The starting design was a nanobody against phosphoribosylpyrophosphate synthetase from Bacteroidota, possibly just one domain of that protein.

Target: MTKRSYTSLSEAVNDLVKEGYKENFRSEIDFIKALHSGHTYKPEDLVITEIFRFEGMTNPADSTELFVIETKDGVRGTMVVSFGAKHSQNEDLIRRIEVNRNSF

Starting nanobody: QVQLVESGGGLVQAGGSLKVSCAASGRSSGLVVMAWFRQAPGKEREFVSGIVGFFIIKYADSVKGRFTISRDNTKNTVSLQMDSLKPEDTAVYYCAAAYNLTGNIVSEEAYDYWGQGTQVTVSS

A model of the two together, with the target as the first chain:
Amino acid sequence: MTKRSYTSLSEAVNDLVKEGYKENFRSEIDFIKALHSGHTYKPEDLVITEIFRFEGMTNPADSTELFVIETKDGVRGTMVVSFGAKHSQNEDLIRRIEVNRNSF
Amino acid sequence: QVQLVESGGGLVQAGGSLKVSCAASGRSSGLVVMAWFRQAPGKEREFVSGIVGFFIIKYADSVKGRFTISRDNTKNTVSLQMDSLKPEDTAVYYCAAAYNLTGNIVSEEAYDYWGQGTQVTVSS
């Protein structure tokens, strides 16, 4: 298994799309939405298999993470998660997503 | 390159509390996973608790409800508050870290950087 390394969020997303991670997930108030299909998921229906972190250039507290996600029904995609003062994502919902990784 | 240094270990009576801390230096702001492992004499090193990403937290069942992990991103420090300590918690506590989530976070293989360890001894 080759470890992946990326210097930017766009590089990571582009590479993951090429590898079949084509869905774009977004955390809503009570569910995770697949933006391309429109399907909604409970956090218990998802697993995070990889996380990449990208630091904010001006303020490190504004860092971004890219979650690599697989669903129970076999959908693969990514979700952008932000940390810092200007976020609308539901942190309690995201904390319920299982982090479970086989080989990379 | 990351360097991890544990502190705060010591001797404490059963039922007491102790806080251990791990300072990360070098290229430490990009660490996605930081965790605590422990190794008792004659036993394999085992996962205790970890922080994944900004705010995802996991605990081993044996410490759940008694131990609290926290991370201070401005100081690049992860801490483990250990309450209601038992003699069974006696071990060397190791800080571990990785830039990316790789493998199962309870497995030693998921971590690239390790501290030297700090001894926690719980007397009856």

All structures and outcomes here were computed, and none was tested experimentally. Numbering runs sequentially along each chain, without an antibody scheme.

The nanobody sat against the target's strands and a neighboring helix. CDR1 hydrogen-bonded to the target's Arg53 and Glu55. CDR2 laid its Phe54, Phe55 and Ile56 across a partly hydrophobic surface, while CDR3 reached the target's Ile51, Phe52 and Lys3. Each round mutated the best design so far, called the reference.

## Round 1: V52I

The binder's Val52, in CDR2, packed against the target's Val99. The prediction placed V52I above the reference, and it was kept. Isoleucine only grazed the target's Ile51 and Val99. Its extra carbon may have suited this greasy spot, but the contacts offered no clear explanation.

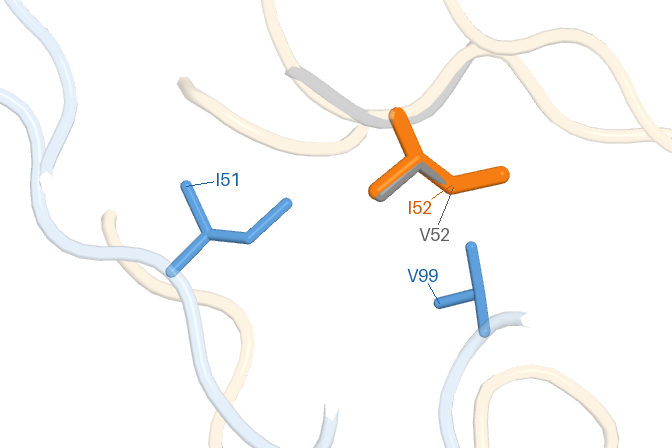
V52I beside the target's Ile51 and Val99, with the old side chain gray, the new one orange and target residues blue. Throughout, dashed lines are the polar contacts of just the one model drawn; some don't hold up in repeat predictions, and the text doesn't count them.

## Round 2: D112F

In CDR3, Asp112 formed a salt bridge with the target's Lys3. The D112F variant was expected to bind less tightly and was dropped. Phenylalanine could not be placed reliably, but losing the charge pair was a plausible cause.

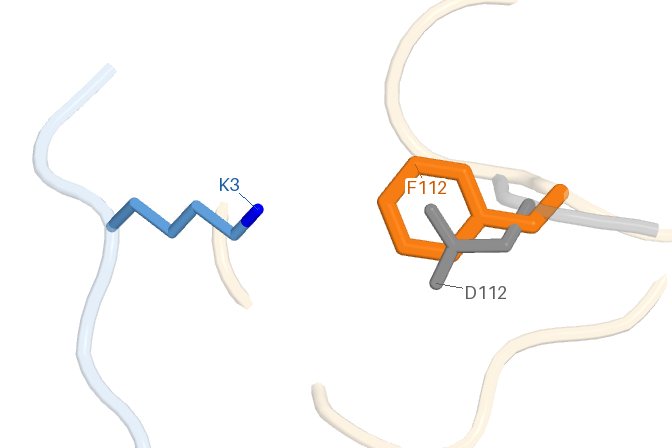
D112F and the target's Lys3.

## Round 3: V106L

Val106 in CDR3 had no consistent contact with the target. V106L was predicted to be favorable for binding and joined the reference. Leucine rested against the target's Arg101, probably because it reached farther than valine. That apparently outweighed a lost hydrogen bond between the binder's Gly30 backbone and the target's Glu55.

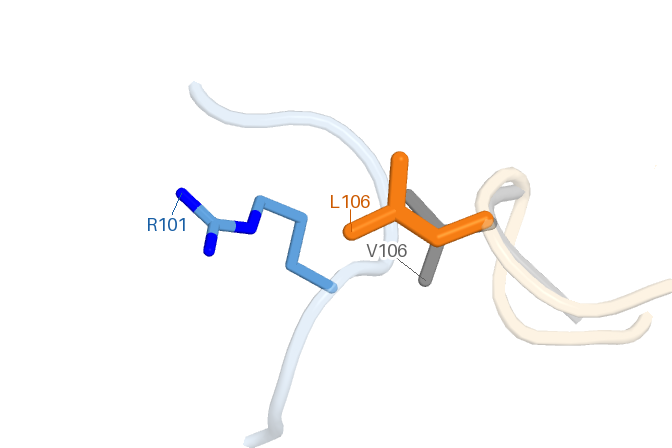
V106L and the target's Arg101.

## Round 4: G30D and F54M

Gly30 in CDR1 brushed the target's Arg53 and Glu55. Phe54 in CDR2 packed against the target's Arg53, Ser63 through Glu65, and Val81 through Phe83, and its backbone hydrogen-bonded to Glu65. Calculations indicated that G30D and F54M together disfavored complex formation, so neither was kept.

Aspartate put a negative charge beside the target's Glu55, while methionine retained only the contact with Phe83. Repulsion, lost packing or both could have been responsible.

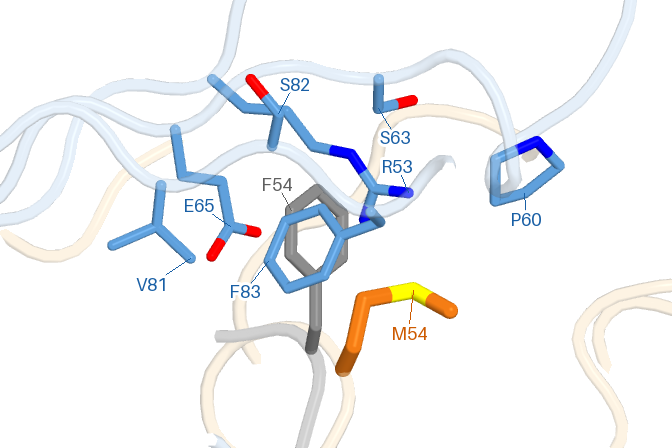
F54M among target residues including Arg53, Glu65, Val81 and Phe83.

## Round 5: G103N

Gly103 in CDR3 lay just within reach of the target's Asn100. With G103N, the modelled binder gripped about as well as before, and the reference stayed. Asparagine merely skimmed the target's Arg101, apparently finding no useful partner.

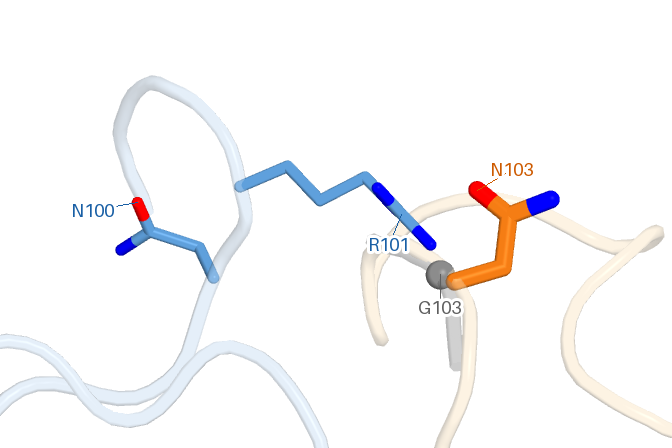
G103N near the target's Asn100 and Arg101.

## Round 6: I105Y

Ile105 in CDR3 made glancing contact with the target's Val99 and Asn100. I105Y came out ahead of the reference in the prediction and was carried forward. Tyrosine packed on the target's Val99, and the binder's Ile52 now did too. The broad ring probably helped close a hydrophobic cluster around that valine.

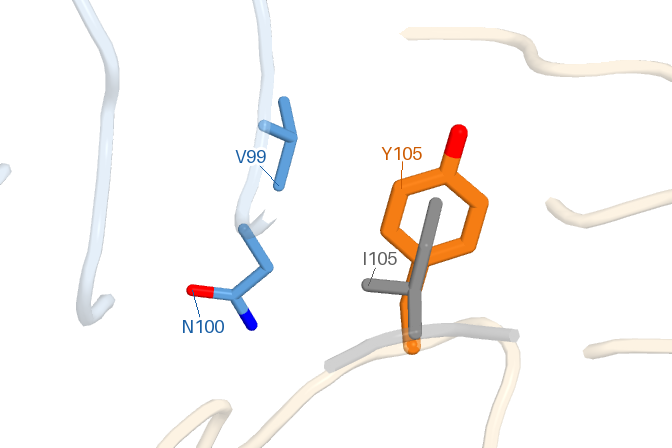
I105Y with the target's Val99 and Asn100.

## Round 7: Y105M

Next, the binder's Tyr105, resting on the target's Val99, became methionine. This variant was expected to bind far less tightly and was discarded. Methionine held no stable contact. Some contacts appeared elsewhere, but the binder's Leu101 lost its packing and backbone hydrogen bond with the target's Ile51. A flexible chain seemed a poor substitute for the ring.

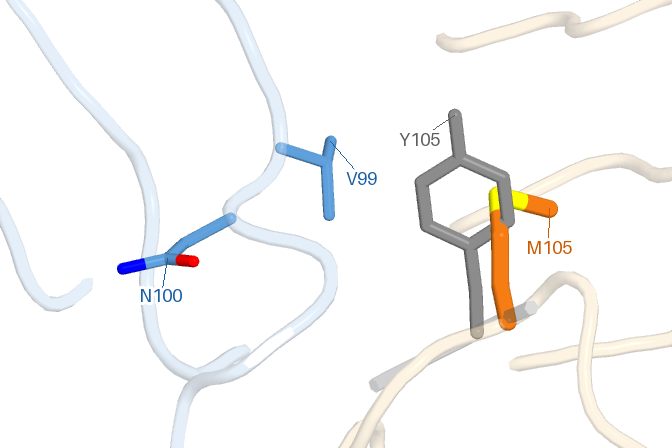
Y105M with the target's Val99 and Asn100.

## Round 8: V32I

Val32 in CDR1 sat against the target's Ile51 and Arg53. V32I was computed to be strongly unfavorable for binding, so valine stayed. Isoleucine kept only the Ile51 contact. The binder's Leu101 lost its backbone bond to Ile51, and its Phe54 and Asn100 lost packing on the target's Val81 and Phe52, respectively. One extra carbon may have been enough to wedge a snug interface apart.

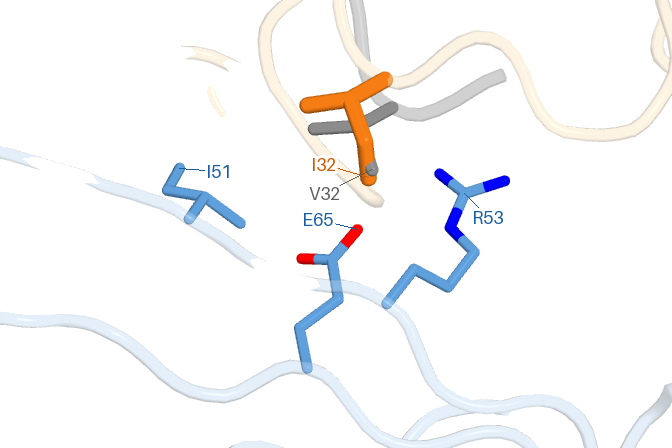
V32I beside the target's Ile51, Arg53 and Glu65.

## Round 9: L101N

Leu101 in CDR3 packed on the target's Ile51, and their backbones shared a hydrogen bond. Calculations indicated that L101N disfavored the complex, and it was set aside. Asparagine still touched Ile51, but the bond disappeared, as did packing by the binder's Phe55, Lys58 and Thr102. A polar amide probably suited this hydrophobic neighbor less well.

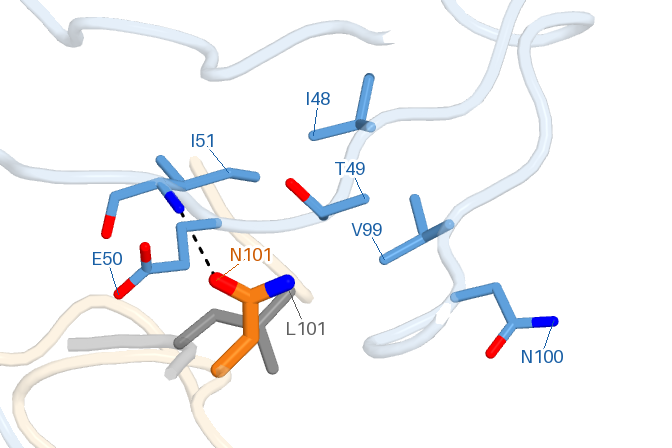
L101N near target residues including Glu50, Ile51 and Val99.

## Round 10: L101T

The same leucine, anchored on the target's Ile51, was changed to threonine. With L101T, the binder was predicted to grip worse, so leucine remained. Threonine also touched Ile51 without the backbone bond, and a new salt bridge from the binder's Lys58 to the target's Glu98 did not compensate. Both replacements suggested that leucine's nonpolar bulk helped seat the loop.

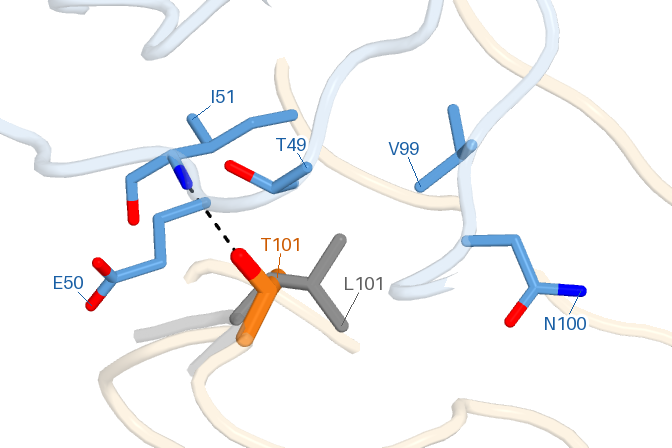
L101T near target residues including Glu50, Ile51 and Val99.

## Round 11: F55Y and L101A

Phe55 in CDR2 packed on the target's Val81, Glu91, Ile94 and Arg95, while the binder's Leu101 held the target's Ile51. The prediction put F55Y with L101A below the reference, and both were dropped.

Tyrosine gained hydrogen bonds to the target's Gln89 and Glu91 and the backbones of Ser82 and Gly84, but stopped packing on Ile94 and Arg95. Alanine kept both interactions with Ile51, yet the binder's Thr102 left the target's Phe52, as it had with the other Leu101 replacements. Lost hydrophobic packing may have outweighed the new bonds, though neither mutation could be blamed alone.

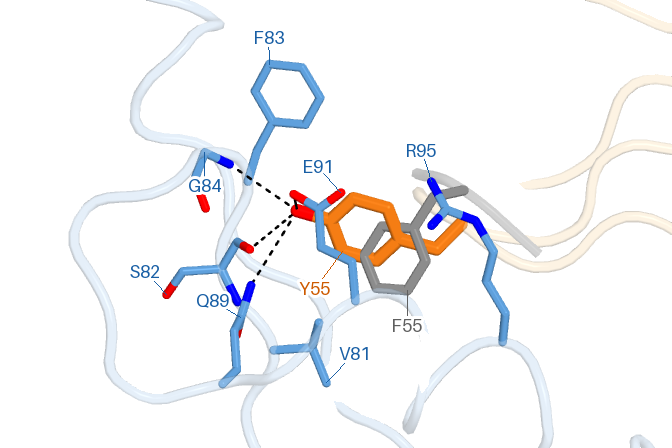
F55Y among target residues including Val81, Gln89, Glu91 and Arg95.

## Round 12: I56M

Ile56 in CDR2 lay against the target's Phe67 and Val99. The I56M variant was expected to bind about as tightly as the reference and was not adopted. Methionine kept both contacts and added the target's Ile48, suggesting that this patch accepted either hydrophobic shape.

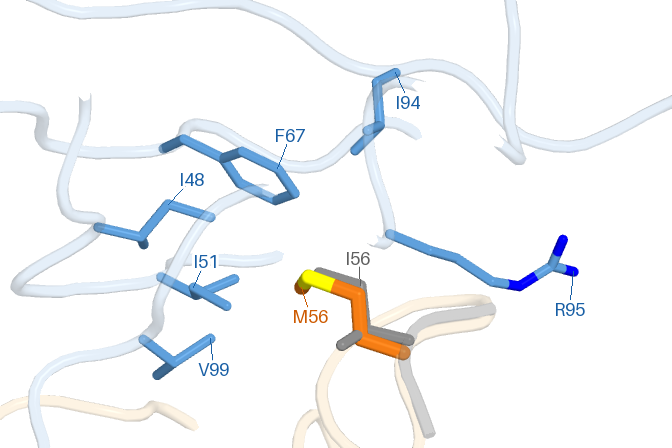
I56M with target residues including Ile48, Phe67 and Val99.

## Round 13: Y105L

Here leucine replaced the binder's Tyr105, which covered the target's Val99. Y105L was predicted to be unfavorable for binding, and tyrosine stayed. Leucine only brushed the target's Val99 and Asn100, and the binder's Ile52 lost its packing on Val99. As with isoleucine and methionine, hydrophobicity alone seemed insufficient.

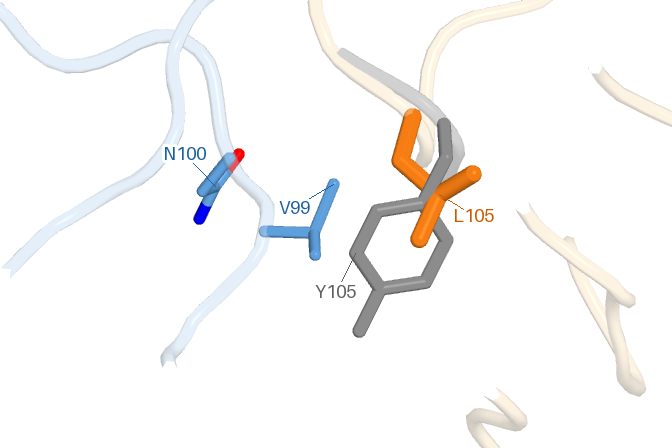
Y105L with the target's Val99 and Asn100.

## Round 14: Y105G

Y105G removed the binder side chain lying on the target's Val99 altogether. Calculations indicated that this strongly disfavored complex formation, and it was discarded. The pose shifted, bringing the binder's Ile52 and Lys58 onto the target's Phe104 and pulling its Ile56 off the target's Phe67. The ring had probably helped hold the nanobody in position.

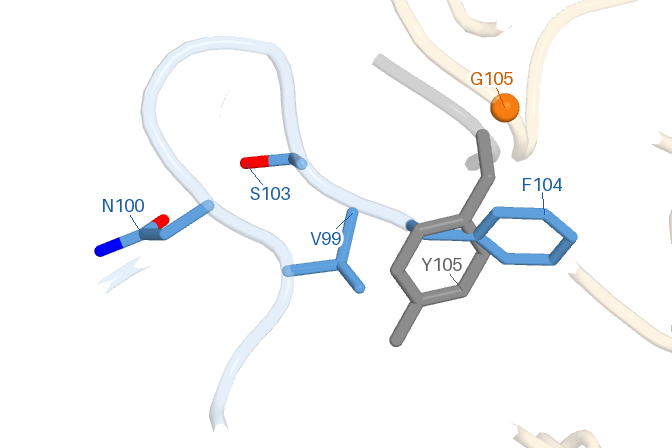
Y105G with the target's Val99, Asn100, Ser103 and Phe104.

## Round 15: K58R and N100A

Lys58 in CDR2 packed on the target's Val99, and the binder's Asn100, in CDR3, on the target's Phe52. With K58R and N100A, the modelled binder gripped better, and both entered the reference.

Arginine hydrogen-bonded to the backbones of the target's Arg95 and Ile97, near the end of a helix. Alanine preserved the Phe52 contact, and the binder's Thr102 gained packing on the target's Lys3. Arginine's ability to bridge backbone carbonyls offered a plausible reason, but neither mutation was tried separately.

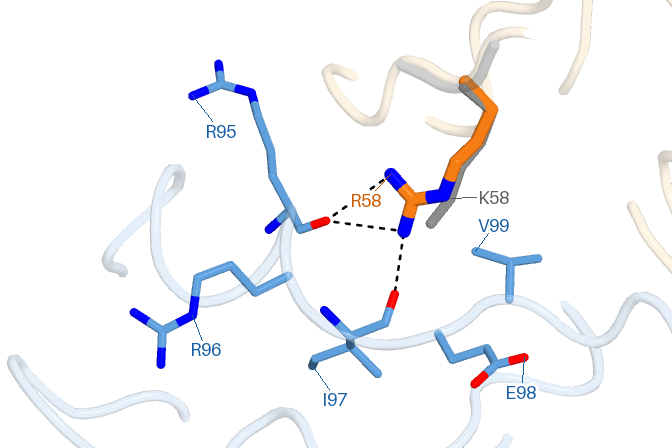
K58R beside the target's Arg95 through Val99.

## Round 16: Y99D

The binder's Tyr99, in CDR3, made no lasting contact with the target. The prediction placed Y99D level with the reference, which stayed unchanged. Aspartate found no partner either, so this position probably contributed little to the interface.

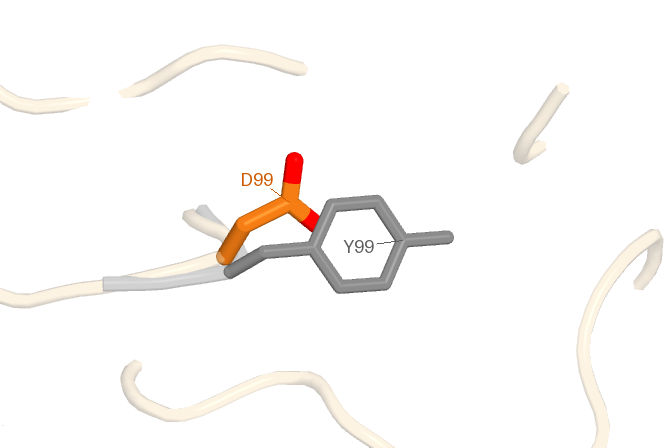
Y99D, with no target residue close enough to be drawn.

## What this target wants

The best design combined V52I, K58R, N100A, I105Y and V106L. It was predicted to bind far better than the start, with a confidently modelled interface.

Final nanobody: QVQLVESGGGLVQAGGSLKVSCAASGRSSGLVVMAWFRQAPGKEREFVSGIIGFFIIRYADSVKGRFTISRDNTKNTVSLQMDSLKPEDTAVYYCAAAYALTGNYLSEEAYDYWGQGTQVTVSS

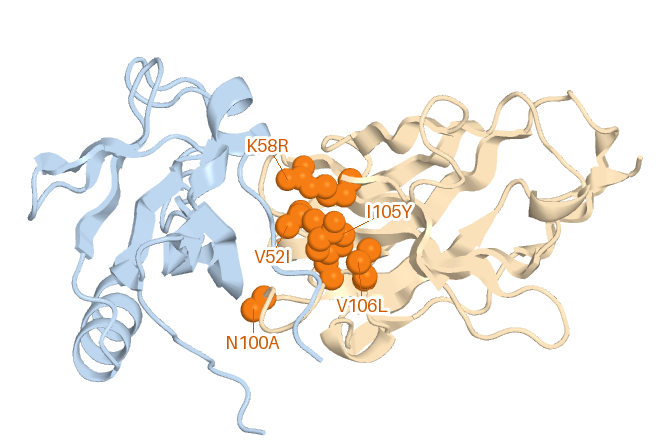
The final complex, with the target pale blue, the binder pale orange and side chains that differ from the start as orange spheres.

The predictions favored hydrophobic cover around the target's Val99, supplied by isoleucine at binder position 52, isoleucine or methionine at 56, and especially tyrosine at 105. They also favored a compact Val32 and a full-sized Leu101 against the target's Ile51, Leu106 on the target's Arg101, and an acidic Asp112 opposite the target's Lys3.

The binder's Phe54 and Phe55 provided broad packing, although each was only changed alongside another mutation. Likewise, its backbone-binding Arg58 and small Ala100 were favored as a pair.

The predictions argued against enlarging binder position 32, making 101 smaller or polar, trading the ring at 105 for an aliphatic side chain or glycine, and removing the charge at 112. More tentatively, they discouraged placing an acid beside the target's Glu55.